Interviewer: The target is a tetratricopeptide repeat protein from Adineta, possibly a single domain of it: MGNYPKALSSHEKALEIRQQSLPPNHPNLAMSYNNIGLVYENMGNYSKARTFYEYAIQIGEQSLASNHPNLQNYRNNLEDVKNK

The starting binder is a nanobody, numbered sequentially along its chain: QVQLQESGGGLVMTGGSLRLSCAVSGRTALIVAVAWFRQAPGKEREFVSGMNIPLERTYSADSVKDRFTISRDKTKNTVYLQMNSLKPEDTAVYYCAAGTKVTVSGGYFYINVDYWGQGTQVTVSS

Backbone model:
């Protein structure tokens, strides 16, 4: 089994650094939110996974083209956990 | 574009408790931090307590750390400040603040405030 608490801590630290150094709508912030969502999904915490995918989509909609592959990926991830 | 609406202030006796609310509305997609500040008569506005919203991490000034707690209700998009063991020196106008950037250094929370509320008066009598 993976070390999800350690993976989560690493991604949260990365997000904290990016929150300080990047513009608030930067695509890398959206990617960080999505990565945290994936960790929560793998842990079975679908409520938090949905929350972080929603953050990723909200940022991505302000900085990426509407058909951008990353934005589509974030939307697919949200849809995959909405019914759980 | 972001509106902050404080409520819950009032008159309370020393040792009492009060809970402030800050309703956050409007275009909130880029807000990453909400904080409470206060300004006593004749003093500068000072940080009280703050939250990194996505990470759900909270920070409080040393002077209030063991008495005040910041929390959030996601469903109402409302941030609270629970103030316990109130003292006359806590008398101030309390302001809700929101920002799109936040820095934590040495355990201290720094927010570039993009939006301020109108404030709510807290008065602690002897």
């Amino acid at each position: 089994m993976g070390n999800y608490p350690k993976a989560l801590s690493s991604h949260e630290k990365a997000l904290e650094i990016r929150q300080q150094s990047l513009p608030p709508n930067h695509p890398n912030l959206a990617m960080s939110y999505n990565n945290i969502g994936l960790v929560y999904e793998n842990m079975g915490n679908y409520s938090k996974a949905r929350t972080f995918y929603e953050y990723a989509i909200q940022i991505g909609e302000q900085s990426l083209a509407s058909n951008h592959p990353n934005l589509q990926n974030y939307r697919n991830n949200l849809e995959d956990v909405k019914n759980k | 574009q972001v509106q902050l609406q404080e409520s819950g202030g009032g008159l309370v006796m020393t040792g009492g408790s009060l809970r402030l609310s800050c309703a956050v509305s409007g275009r909130t997609a880029l807000i990453v931090a909400v904080a409470w500040f206060r300004q006593a008569p004749g003093k500068e506005r000072e940080f009280v307590s703050g939250m990194n919203i996505p990470l759900e991490r909270t920070y409080s000034a040393d002077s209030v750390k063991d008495r005040f707690t910041i929390s959030r209700d996601k469903t109402k998009n409302t941030v609270y400040l629970q103030m316990n063991s109130l003292k006359p020196e806590d008398t101030a106008v309390y302001y809700c603040a929101a920002g799109t950037k936040v820095t934590v250094s040495g355990g201290y929370f720094y927010i570039n405030v993009d939006y301020w509320g109108q404030g709510t008066q807290v008065t602690v009598s002897s």

Designer: All structures and binding outcomes here are computational estimates, and none has been measured.

Interviewer: Tell me whether N52→D + R57→I + Y59→P leaves the nanobody binding better or worse.

Designer: Far worse, by prediction, with no reliable docked structure. All three sit in CDR2. In the parent, our best design so far, N52 hydrogen-bonds to target Q19 and R57 forms salt bridges with target E12 and E16. Removing a positive charge and adding a negative one probably suits that acidic helix poorly, and proline may distort the backbone.

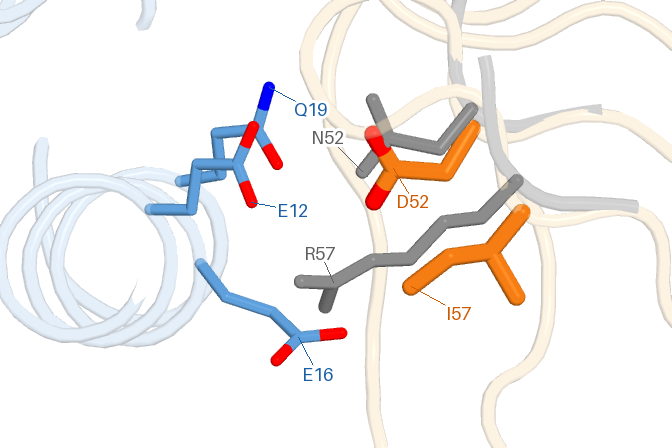
R57→I and N52→D near target E12, E16 and Q19, with old side chains gray, new ones orange and target residues blue. Each close-up shows one of several predicted models, with close polar atoms joined by dashes; the description keeps to bonds found in a majority of the models.

Interviewer: How would binding shift with A29→S + N52→S + P54→Y?

Designer: It would likely weaken sharply, and the model cannot place this mutant with confidence. Binder A29, in CDR1, only grazes the target, but P54 rests against target Y33 and Y55. Tyrosine may be too bulky there, and serine at 52 too short to reach target Q19.

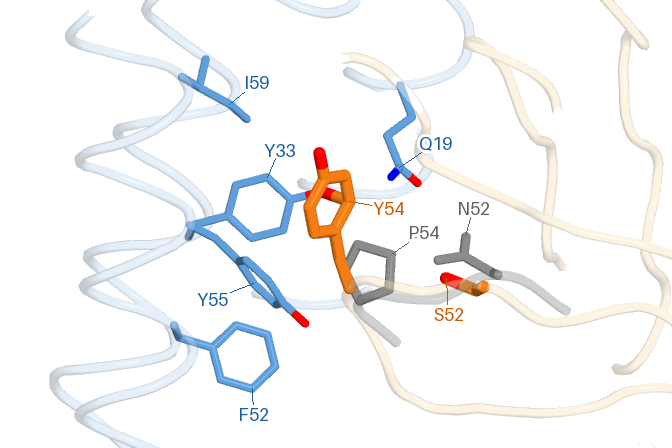
P54→Y and N52→S with target Q19, Y33 and Y55.

Interviewer: If the binder carried R57→N + Y59→F, would binding get stronger?

Designer: No, it is predicted to weaken greatly, leaving no dependable pose. Binder Y59 has no steady target contact, so I suspect position 57, where neutral asparagine cannot form salt bridges with target E12 and E16.

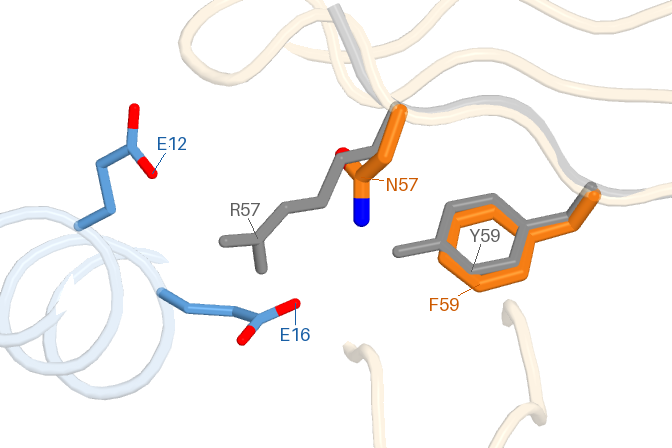
R57→N and Y59→F with target E12 and E16.

Interviewer: Suppose we introduce E56→G + Y59→F. What happens to binding?

Designer: Predicted binding drops steeply, and the docking becomes uncertain. Glycine removes the salt bridge from binder E56 to target K48 and may loosen CDR2. This mutant shares Y59→F with the previous one, though, so that replacement could contribute to both losses.

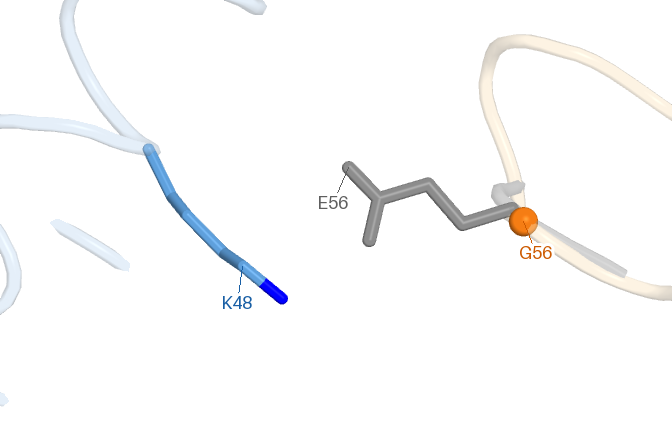
E56→G beside target K48.

Interviewer: Is the N52→R + I53→V + Y108→R mutant a poorer binder than the parent?

Designer: Yes, a poorer one in the prediction, with no trustworthy pose. Binder I53 only brushes target Y55, and Y108, in CDR3, makes no stable contact. The likeliest cause is a long arginine crowding the spot where N52 hydrogen-bonds to target Q19.

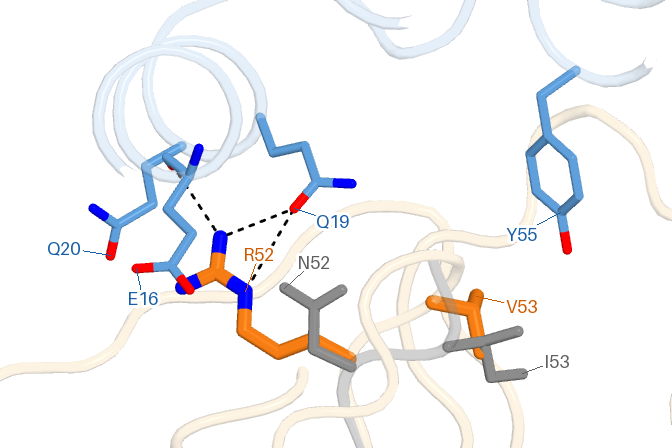
N52→R and I53→V with target E16, Q19, Q20 and Y55.

Interviewer: Does A29→M + L55→Q leave binding better or worse?

Designer: Much worse, as modelled, and no clear binding mode emerges. Binder L55 lies against target E12, L15 and E16, where polar glutamine probably makes a poor substitute for leucine's hydrophobic packing. Methionine at 29 might also crowd target Q58, I59 and Q62.

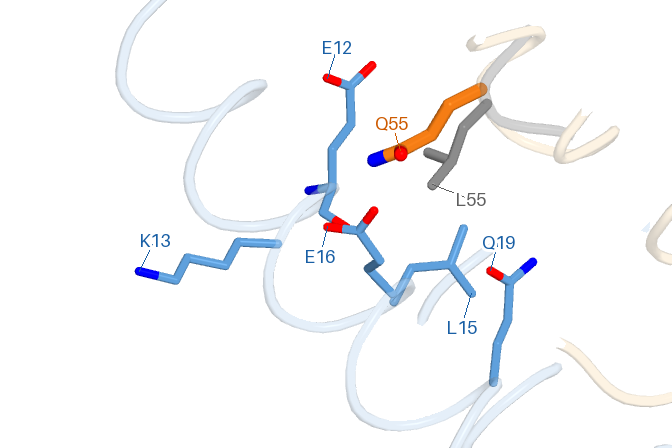
L55→Q among target E12, L15 and E16.

Interviewer: How would binding respond to I53→V + R57→K?

Designer: It would probably not shift. Valine brushes target Y55 just as isoleucine does. Lysine keeps the salt bridge to target E16 but loses the one to E12, suggesting that a positive charge paired with E16 is enough. The starting design remains the parent.

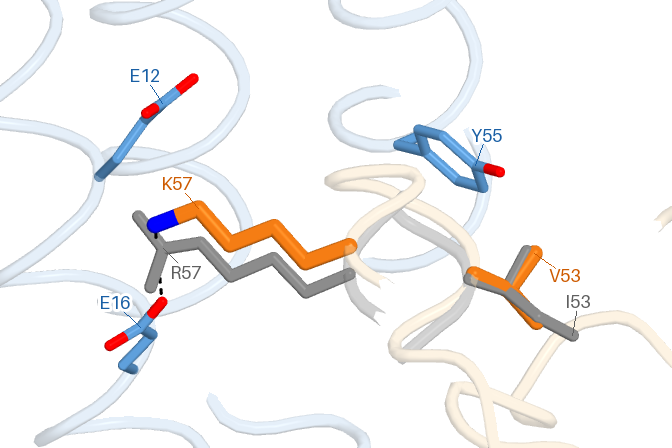
R57→K and I53→V with target E12, E16 and Y55.

Interviewer: Would L30→A + P54→L + R57→V make binding stronger?

Designer: No, the prediction is far weaker binding, without a convincing pose. Binder L30 sits against target P24, N25 and Q62, and alanine offers much less surface. The mutant also changes the proline facing target Y33 and Y55 and removes the charge at 57. Any of these could be responsible.

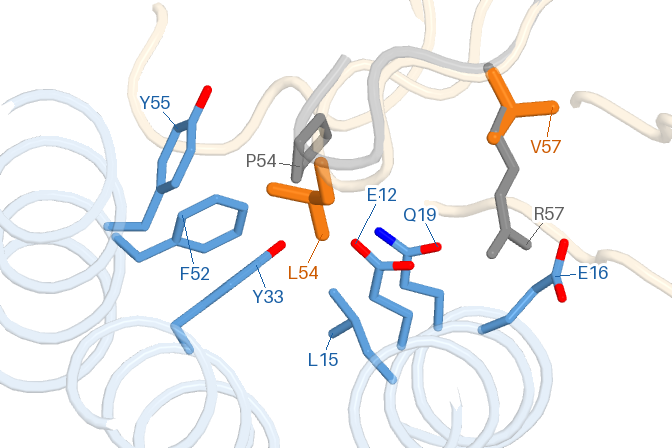
P54→L and R57→V with target E12, E16, Y33 and Y55.

Interviewer: What happens to binding with Y110→E alone?

Designer: Predicted binding increases, and this mutant becomes the parent. Neither tyrosine nor glutamate at this CDR3 position touches the target steadily, so the contacts don't explain the gain.

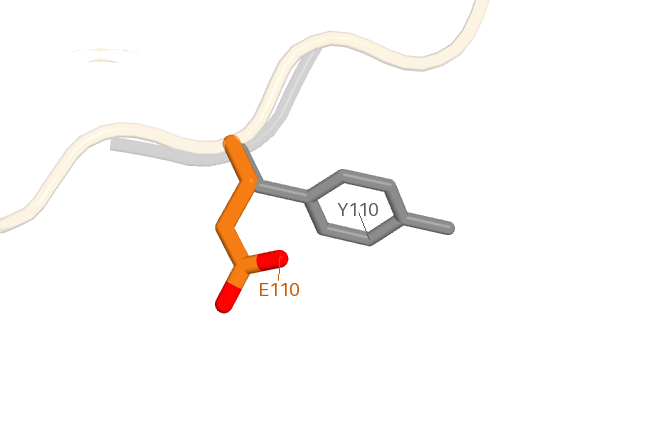
Y110→E, with no target residue close enough to be drawn.

Interviewer: Is V32→Q + I53→G + P54→A a poorer binder than that parent?

Designer: Yes, it is expected to be far poorer, and its placement is unreliable. Binder V32, in CDR1, lightly touches target Q19 and Y33. Glycine and alanine at 53 and 54 may make CDR2 more flexible while removing surface that meets the target's tyrosines, though no replacement is isolated.

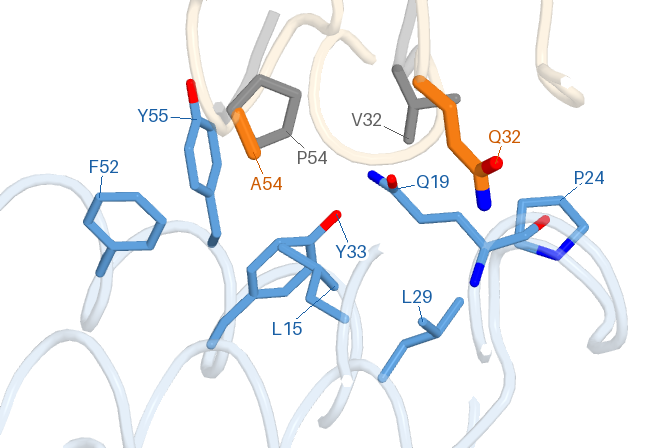
P54→A and V32→Q with target Q19, Y33 and Y55.

Interviewer: Tell me whether R57→K + V102→F + T103→Y makes binding better or worse.

Designer: Far better, by prediction. In CDR3, V102 packs against target Q19, whereas phenylalanine spreads across E16, Q19 and Q20. Y103 touches target Q20 less than threonine does, and K57 both leans on target E16 and forms a salt bridge with it. Binder N52 and Y59 gain hydrogen bonds to E16, and V32 settles against Q19.

Since R57→K makes no apparent difference alongside I53→V, the ring's broader coverage is a plausible explanation, but the gain belongs to the combination. All three carry forward.

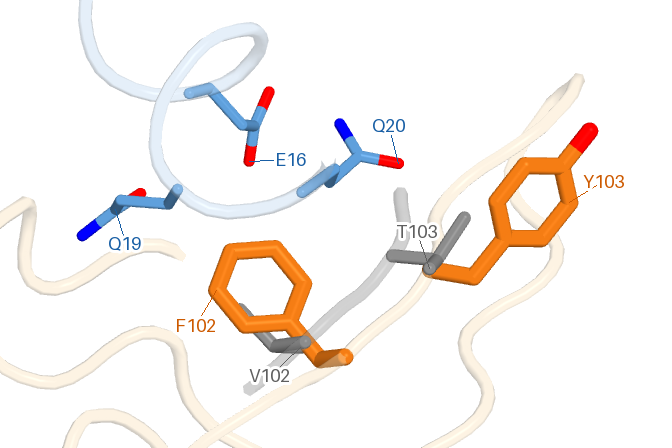
V102→F and T103→Y with target E16, Q19 and Q20.

Interviewer: How would binding shift with F102→D?

Designer: It would likely weaken drastically, with no credible docking left. This lone replacement shows that position 102 matters. Aspartate presumably gives up the ring's packing on target E16, Q19 and Q20 while bringing a negative charge close to E16.

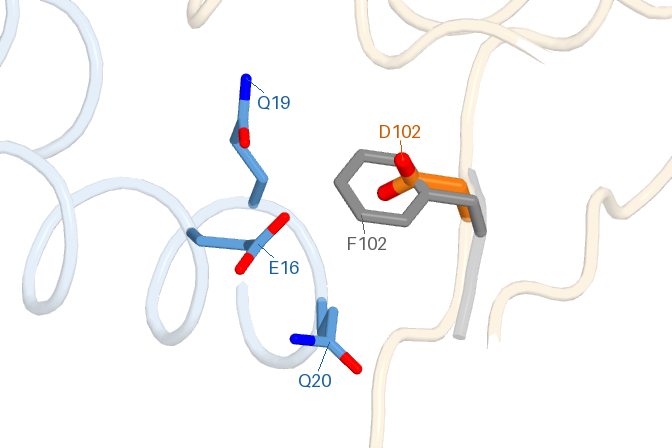
F102→D beside target E16, Q19 and Q20.

Interviewer: If the binder carried A29→V + I53→V + V104→P, would binding strengthen?

Designer: No, modelled binding weakens a great deal. The backbone of binder V104 hydrogen-bonds to target Q20. Proline, which has no backbone NH, packs there but loses the bond. V53 still brushes target Y55, while V29 grazes only Q58, and binder L30 slides from target P24, N25 and Q62 to Q58 and I59. Either the lost bond or that CDR1 shift could be costly.

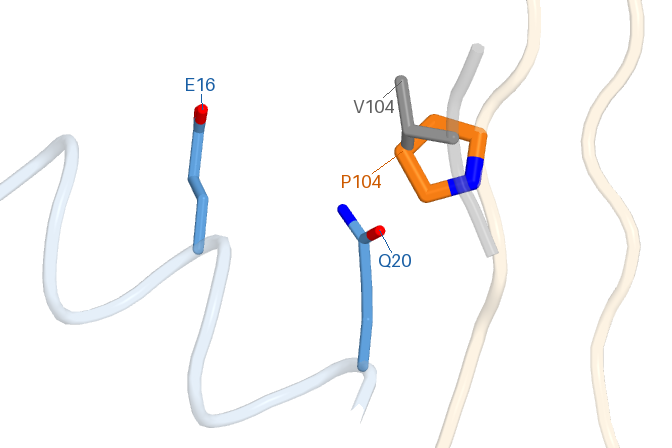
V104→P near target E16 and Q20.

Interviewer: Suppose we introduce L55→K + V104→N. What happens?

Designer: Predicted binding falls heavily, and no well-defined complex forms. Lysine might seem suited to target E12 and E16, but binder L55 also packs on L15, so the site probably needs a hydrophobic side chain. Asparagine at 104 could in principle keep the backbone bond to target Q20, though it may disturb the loop.

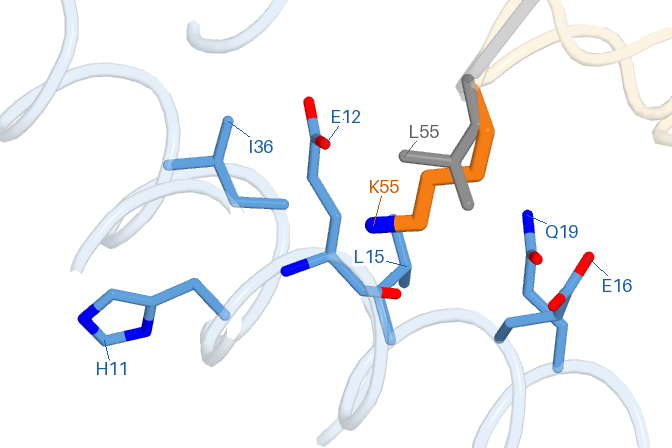
L55→K among target E12, L15 and E16.

Interviewer: Is the V32→Y + I53→F mutant a poorer binder than the parent?

Designer: Yes, far poorer in the prediction, despite added contacts. Binder V32 packs on target Q19, while tyrosine also reaches P24 and L29 and hydrogen-bonds to the P24 backbone. F53 still only skims target Y55. Binder A29 gains packing on target Q58, but L55 loses its contact with E16. The larger rings may push the binder out of its favored fit.

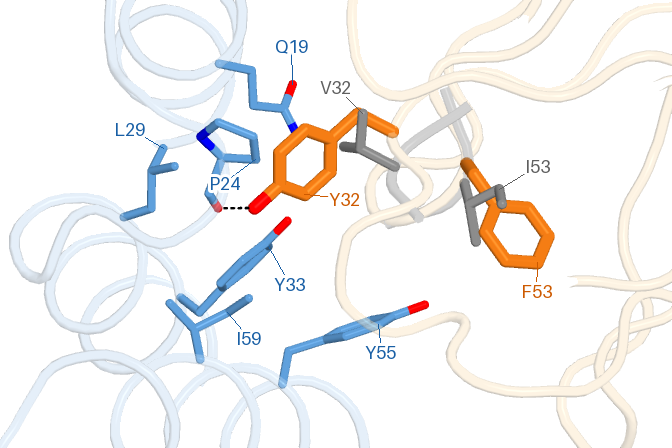
V32→Y and I53→F with target Q19, P24, L29 and Y55.

Interviewer: Does Y59→W + Y108→R leave binding better or worse?

Designer: Better, as computed, and both replacements are kept. The contacts don't account for it: binder Y59 and N52 lose their hydrogen bonds to target E16, W59 only grazes that residue, and R108, like the tyrosine, has no lasting contact. Those hydrogen bonds appear dispensable.

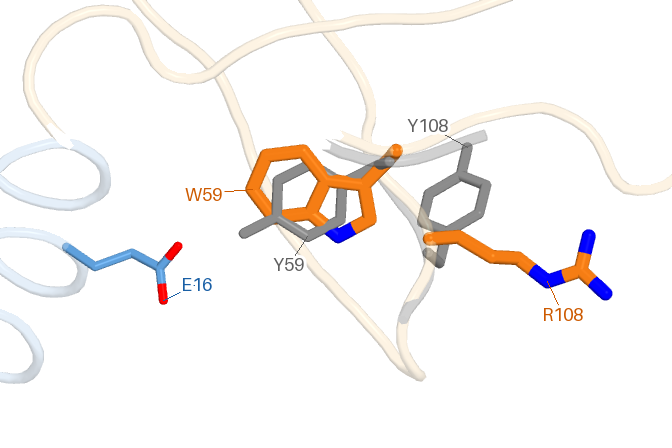
Y59→W and Y108→R with target E16.

Interviewer: Which design comes out best overall?

Designer: That one, carrying R57→K + Y59→W + V102→F + T103→Y + Y108→R + Y110→E. It is predicted to bind far better than the start, with a confidently modelled interface. Its sequence is: QVQLQESGGGLVMTGGSLRLSCAVSGRTALIVAVAWFRQAPGKEREFVSGMNIPLEKTWSADSVKDRFTISRDKTKNTVYLQMNSLKPEDTAVYYCAAGTKFYVSGGRFEINVDYWGQGTQVTVSS

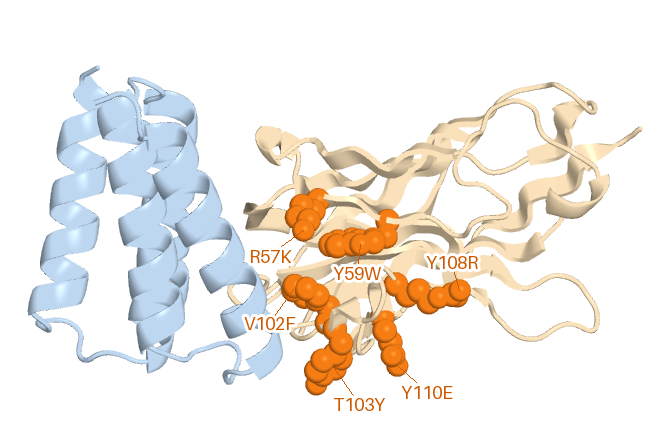
The whole final complex, with the target pale blue, the binder pale orange and side chains that differ from the start as orange spheres.

Interviewer: So what does this target want from a binder?

Designer: The predictions favor close coverage of the target helix running from E12 to Q20. On the binder, that means hydrophobic leucine at 55 against target L15, a positive side chain at 57 paired with E16, and an aromatic ring at 102 across E16, Q19 and Q20. Binder N52 hydrogen-bonds to target Q19, compact V32 packs on it, and the backbone at 104 bonds to Q20.

Around that core, the favored design keeps binder P54 against target Y33 and Y55, acidic E56 paired with target K48, and L30 and T100 on the target loop at P24. Binder K101 hydrogen-bonds to the backbone of target Q20 and L22, and framework K74 to target T51, though neither is varied here.

The predictions most directly disfavor aspartate at binder position 102. With less certainty, because the replacements come in combinations, they argue against neutral residues at 57, polar or charged ones at 55, replacing N52, P54 or E56, proline at 104, and large rings at 32 and 53 together. Extra contacts alone do not guarantee better predicted binding.